The starting design is an 88-residue helical minibinder that lays its first, second and fourth helices against the target, an ASCH domain-containing protein from Archaeoglobus profundus. Nothing here is measured in the laboratory: structures and outcomes alike are computed.

Starting design: MSDDDEERRRRIRARQLKALIEFFKEDDEEDEEEGVDIVILLLIGLIAVDLKKSGVSRKEFREIIDEIAPDAPEEVKEFLDEVIEELQ

Target: MRFRSLRAVSQLMRKGVVATMRNGKYHDLIGREIVIRDSRNIVFAKARVIAVFENLKVFRKLLWKYSGFESLEAWEEKARELNMGRLPKYIVLLKLTEKLKTDPLCGFESAKELLKHTV

Predicted structure:
Amino acid sequence: MRFRSLRAVSQLMRKGVVATMRNGKYHDLIGREIVIRDSRNIVFAKARVIAVFENLKVFRKLLWKYSGFESLEAWEEKARELNMGRLPKYIVLLKLTEKLKTDPLCGFESAKELLKHTV
Amino acid sequence: MSDDDEERRRRIRARQLKALIEFFKEDDEEDEEEGVDIVILLLIGLIAVDLKKSGVSRKEFREIIDEIAPDAPEEVKEFLDEVIEELQ
């Protein structure tokens, strides 16, 4: 599973849990570990698939606090941006099981620092 | 053909319910939340989706809830109403 959002990666790595919107069918992987990749396709963690939900607003309202985003609206906006304006079909809940990289946020830290100084 | 797909869905859902219960059981100590636990709402929501996909009507679903949980908190009843409405 590949993550392109710094907020989602930070949520997973700092809190050990993330909710992420996906079109892929992870139902058969519930209870199993999957590899987690960064934007460059580099594996940096393993996580267990805890649950898969239909992407209903009622579930988004409960799960957005696990997304790494500041609000439900911010999470939905980012998901649409990454999915051609549409929300993905599912929400996948993941629990961190292993860190495979000592500094998975190193490049993301540089991007965060740059954003602080952008006008 | 349809029966085999339905059985597979049931097995997946059962595995998911078990995993959710185990996951939140471990984390329940960190933040005590006023009102109904998020785990309960997630579990009930998943069951509601499955019942709707199996052809249970909105009326039948409400009859089931009134029979098995007549004293359910208003938050639970409102959540279930929202799930059913979104699935219509």

Binder helix 1 runs along the target strand bearing Ile50 to Phe53, with binder Gln16 hydrogen-bonded to the backbone of target Val52. Helices 2 and 4 cover a hydrophobic patch that includes target Leu56, Val58, Phe59 and Leu62. Salt bridges join binder Arg8, Glu26 and Lys53 to target Asp28, Lys95 and Glu54, respectively. Each candidate is built on, and compared with, the best design so far, called the reference.

The first candidate, p.Ala19Ser, is predicted to bind more tightly and becomes the reference. In helix 1, the alanine rests against target Ile50, whereas the serine hydrogen-bonds to that residue's backbone. A small hydroxyl probably suits this spot because it can satisfy an exposed backbone group without crowding the strand.

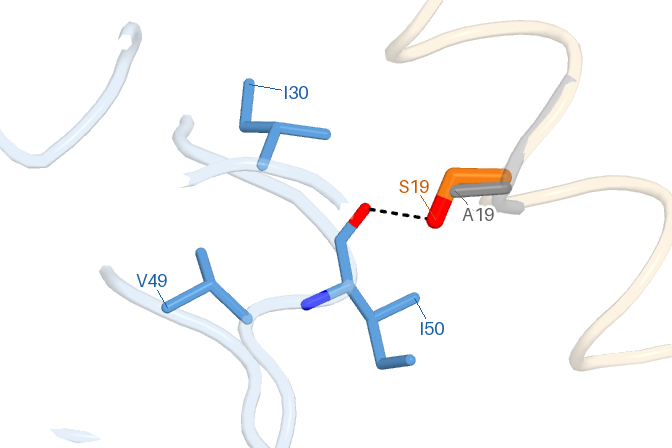
The p.Ala19Ser site with target Ile30, Val49 and Ile50; in all close-ups, old side chains are gray, new ones orange and target residues blue. Each close-up shows one of several predicted models, with close polar atoms joined by dashes; only those that persist from model to model count as bonds in the text.

With p.Glu26Asp + p.Leu42Ile + p.Val49Ser, predicted binding is weaker. Binder Asp26 keeps the salt bridge to target Lys95. In helix 2, Ile42 retains target Phe53 but lets go of Phe59, Leu62 and Leu63, while Ser49 trades packing on target Glu54 and Phe59 for a hydrogen bond to Glu54. Thinner coverage of the hydrophobic patch may contribute, though no mutation is isolated.

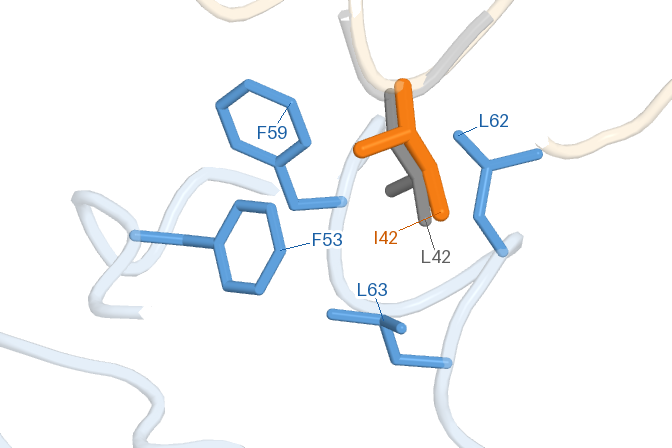
The p.Leu42Ile site with target Phe53, Phe59, Leu62 and Leu63.

The candidate p.Arg15Ile + p.Gln16Ile + p.Glu26Pro is predicted to bind more weakly. Binder Arg15 and Gln16 lose their hydrogen bonds to the backbone of target Ile30 and Val52, which isoleucine side chains cannot supply, and Pro26 cannot pair with target Lys95. Binder Ser19 also loses its hydrogen bond, suggesting that helix 1 is less well anchored.

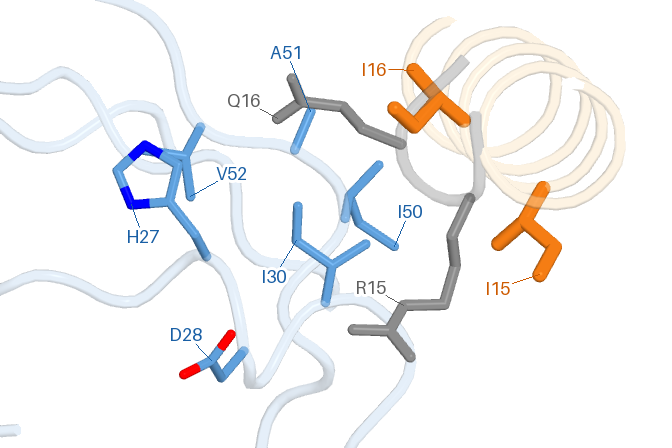
The p.Arg15Ile and p.Gln16Ile sites with target Ile30, Ala51, Val52 and nearby residues.

For p.Val39Leu + p.Leu43Thr + p.Leu80Ile, the prediction is tighter binding, and all three carry forward into the new reference. These positions in helices 2 and 4 have no lasting contact with the target before or after. The contacts do not explain the gain, which may come from how the binder's own helices fit together.

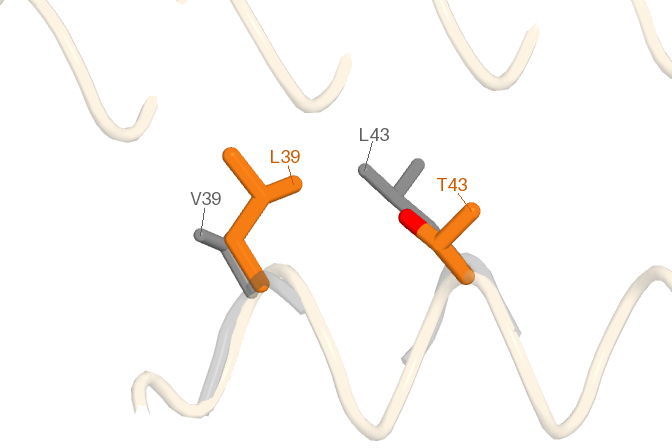
The p.Val39Leu and p.Leu43Thr sites, with no target residue near enough to show.

Next, p.Gly35Leu is predicted to bind more weakly. Neither residue at this helix 2 position holds a contact with the target, but nearby binder Ile38 comes off target Leu62. The added bulk may disturb the seating of the helix in this reference.

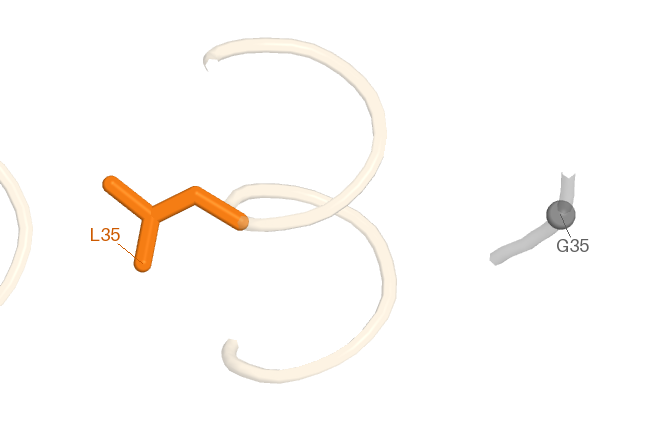
The p.Gly35Leu site, with the old binder overlaid on the new pose and no target residue in range.

Much weaker binding is predicted for p.Gln16Asn + p.Phe23Ser + p.Leu46Gln. Binder Asn16 loses the hydrogen bond to target Val52 and only grazes Ile30. Binder Ser23 keeps target Ile50 and bonds to Lys95 through backbone, but gives up the ring's packing on Val17 and Leu93. Binder Gln46 stays on target Phe53, leaves Phe59 and bonds to the Glu54 backbone. The new polar contacts apparently do not repay these losses.

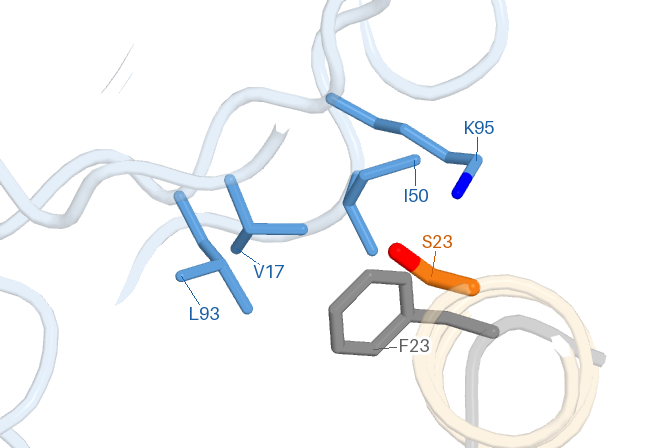
The p.Phe23Ser site with target Val17, Ile50, Leu93 and Lys95.

The combination p.Gln16Tyr + p.Leu20Phe + p.Glu86Ala is predicted to bind far more weakly. No reliable pose emerges, so new contacts cannot be assigned. In the reference, binder Gln16 and Leu20 lie against target Ala51 and its neighbours, where aromatic rings may not fit. Alanine also removes the carboxylate of binder Glu86, which bonds to the backbone of target Lys57 and Val58.

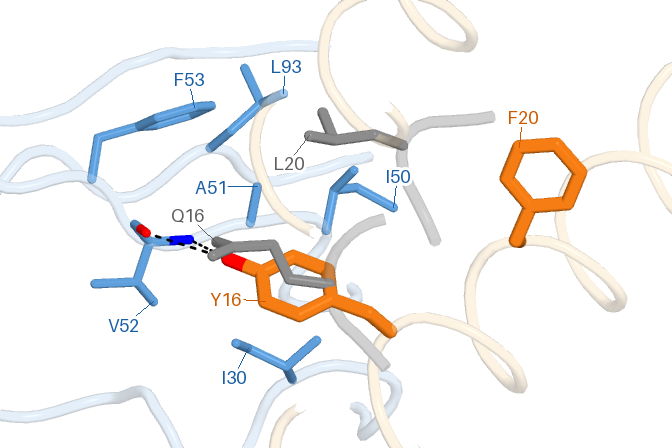
The p.Gln16Tyr and p.Leu20Phe sites with target Ile50, Ala51, Val52 and Phe53.

Predicted binding is essentially unchanged by p.Glu85Lys, and the reference stays. Neither side chain at this helix 4 position engages the target, which probably explains why a charge reversal is tolerated.

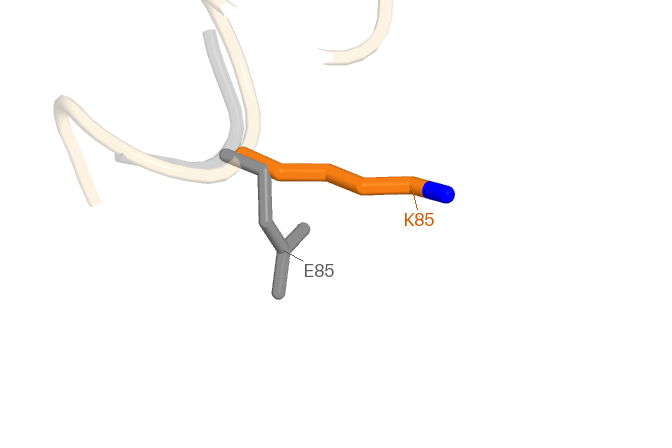
The p.Glu85Lys site, with no target residue near enough to show.

The candidate p.Ile12Thr is predicted to bind about as tightly as the reference and is not retained. Threonine, branched like isoleucine, still rests on target His27. The salt bridge from binder Arg8 to target Asp28 disappears at no evident cost.

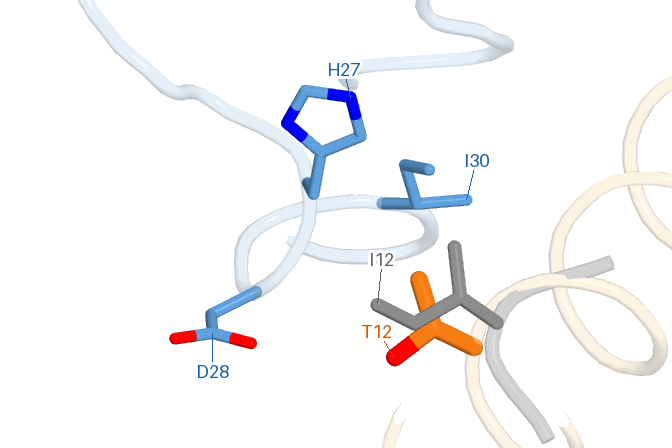
The p.Ile12Thr site with target His27, Asp28 and Ile30.

With p.Arg8Glu + p.Gln16Ser + p.Gly35Leu, the design is predicted to bind much more tightly and becomes the reference. Binder Glu8 hydrogen-bonds to target His27, replacing the arginine's bridge to Asp28. Binder Ser16 leaves target Ile30 but keeps the Ala51 packing and the bond to the Val52 backbone. Binder Leu35 now packs against target Val17 and Tyr66, with a backbone hydrogen bond to the latter. Elsewhere, binder Ile12 gains target Val52 and Tyr90, while binder Phe23 leaves target Val17 and Leu93.

The smaller serine may let the binder settle into a position where Leu35 reaches the target. Since p.Gly35Leu alone is unfavorable, its effect seems to depend on its companions, and the credit belongs to the set.

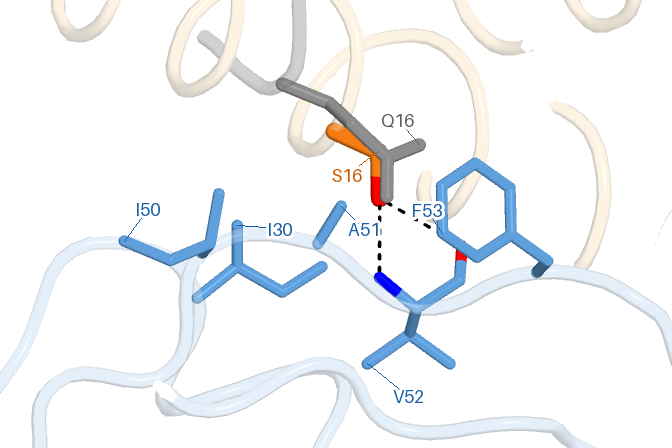
The p.Gln16Ser site with target Ile30, Ile50, Ala51, Val52 and Phe53.

The candidate p.Asp31Glu + p.Glu32Ile + p.Phe79Tyr is predicted to bind more weakly. In the binder loop, the longer Glu31 fails to keep the aspartate's salt bridge to target Lys95, and position 32 remains out of contact. In helix 4, Tyr79 keeps target Val58 and Leu62 but loses Phe59, perhaps because a hydroxyl fits poorly in this nonpolar patch.

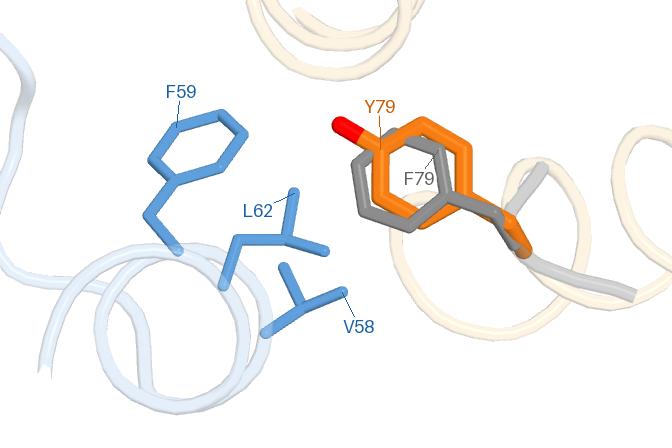
The p.Phe79Tyr site with target Val58, Phe59 and Leu62.

Little changes in predicted binding with p.Leu17Ala + p.Ile38Asn + p.Leu42Ala, so the reference is kept. Binder position 17 stays clear of the target. Binder Asn38 remains on target Leu62 and hydrogen-bonds to Tyr66 instead of packing on it, while binder Ala42 loses target Phe59, Leu62 and Leu63, keeping Phe53. New contacts from binder Leu39 to target Leu93 and binder Glu82 to target Lys61 may compensate.

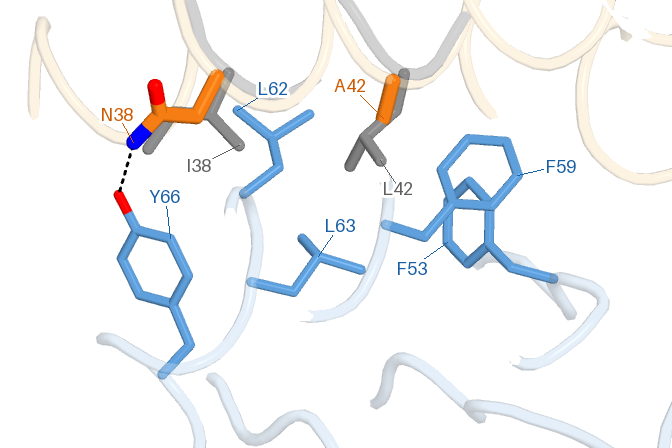
The p.Ile38Asn and p.Leu42Ala sites with target Phe53, Phe59, Leu62, Leu63 and Tyr66.

For p.Gly45Ile + p.Glu82Val + p.Glu86Asp, predicted binding is far weaker. Binder Ile45 packs against target Phe59, which the glycine only skims, but Val82 loses a marginal contact and Asp86 loses the glutamate's whole hold on target Leu56, Lys57 and Val58. Added bulk at position 45 and shorter reach at 86 could both unseat helix 4.

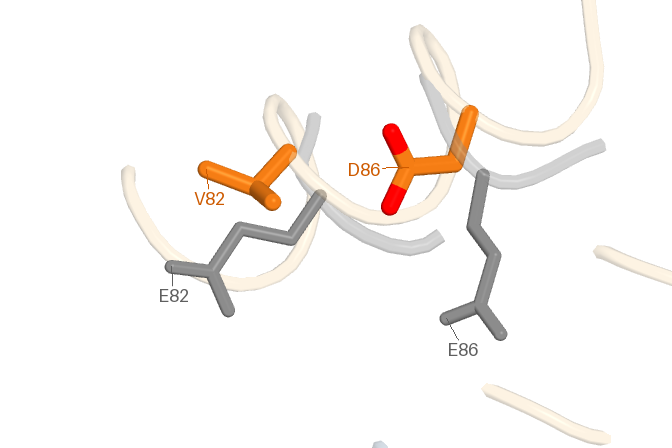
The p.Glu82Val and p.Glu86Asp sites, with the old binder overlaid on the new pose and no target residue in range.

The candidate p.Ile12Met + p.Arg15Ala + p.Ser19Arg is predicted to bind much more weakly. Binder Met12 loses the packing on target His27, Val52 and Tyr90, and Ala15 loses the arginine's contacts with target Asp28 and Ile30. Binder Arg19 merely brushes target Ile50, without the serine's hydrogen bond. Neighbouring contacts vanish too, as though helix 1 has lifted away.

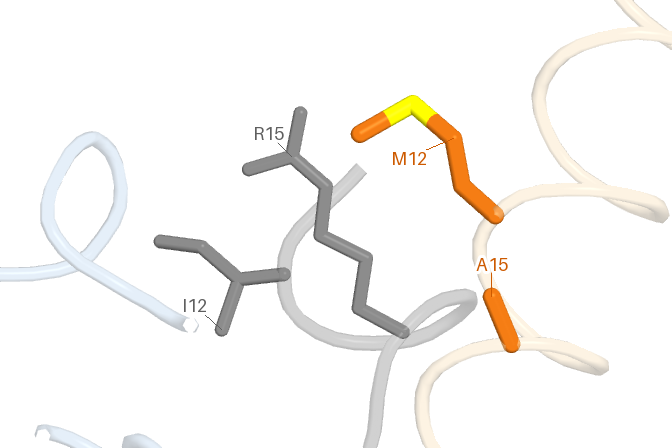
The p.Ile12Met and p.Arg15Ala sites, with the old binder overlaid on the new pose and no target residue in range.

A large drop in predicted binding follows p.Leu20Val + p.Asp28Tyr + p.Glu86Asp. The shorter binder Val20 loses target Phe53 and hardly reaches Ala51. Binder Tyr28 forfeits a salt bridge to target Lys95, as does binder Asp31, although binder Glu32 forms one. Here binder Asp86 keeps the backbone bonds to target Lys57 and Val58 but not the packing on Leu56 and Lys57, so those bonds alone do not appear sufficient.

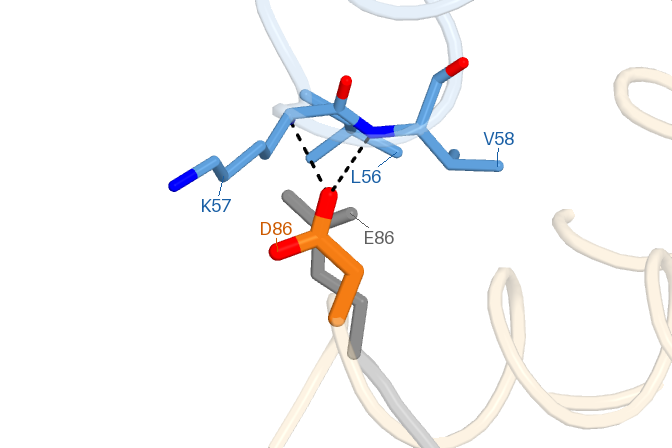
The p.Glu86Asp site with target Leu56, Lys57 and Val58.

With p.Ile12Ala + p.Leu46Ile + p.Glu82Ile, the design is predicted to bind far more weakly. Binder Ala12 keeps target His27 but no longer reaches Val52 or Tyr90, and binder Arg9 comes off target Glu54. Binder Ile46 still packs against target Phe53, and binder Ile82 gains firmer contact with target Val58. Lost packing at position 12 is a plausible cause, but is not tested alone.

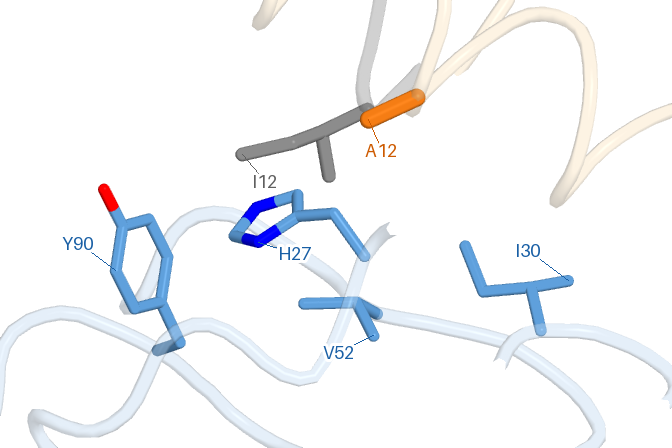
The p.Ile12Ala site with target His27, Ile30, Val52 and Tyr90.

The best design carries p.Arg8Glu + p.Gln16Ser + p.Ala19Ser + p.Gly35Leu + p.Val39Leu + p.Leu43Thr + p.Leu80Ile. It is predicted to bind much more tightly than the starting design, with a confidently modelled interface.

Final design: MSDDDEEERRRIRARSLKSLIEFFKEDDEEDEEELVDILILLTIGLIAVDLKKSGVSRKEFREIIDEIAPDAPEEVKEFIDEVIEELQ

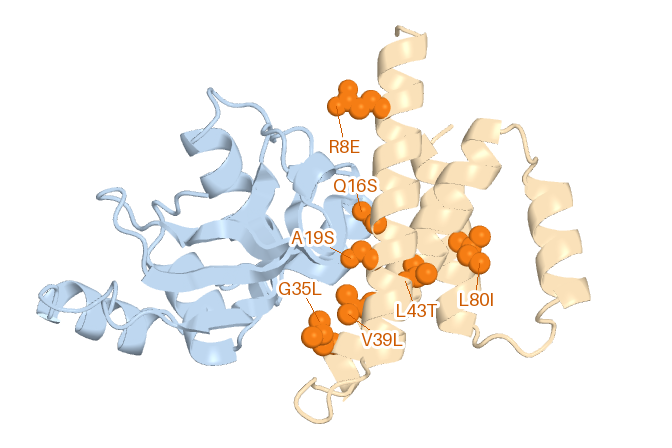
The whole final complex, with the target pale blue, the binder pale orange and side chains that differ from the start as orange spheres.

The predictions favor small hydroxyl side chains at binder positions 16 and 19, bonded to the backbone of target Val52 and Ile50. Around them, they favor nonpolar packing from binder Ile12, Leu20 and Phe23, with binder Arg15 reaching target Asp28. Over the target patch of Phe53, Val58, Phe59 and Leu62, the preferred surface is largely hydrophobic, including binder Leu46, Val49 and Phe79, although positions 38 and 42 can tolerate joint change. Binder Leu35 suits target Val17 and Tyr66 in the company of binder Glu8 and Ser16. At the edges, the predictions favor acidic binder loop residues near target Lys95 and a full-length glutamate at binder position 86, against the backbone of target Lys57 and Val58.

They disfavor bulky replacements at binder positions 16 and 19, shortening Glu86, and stripping nonpolar packing from positions 12, 20 and 23. Only the preference for Ser19 is supported by a favorable single mutation; the others rest on combinations and are less certain.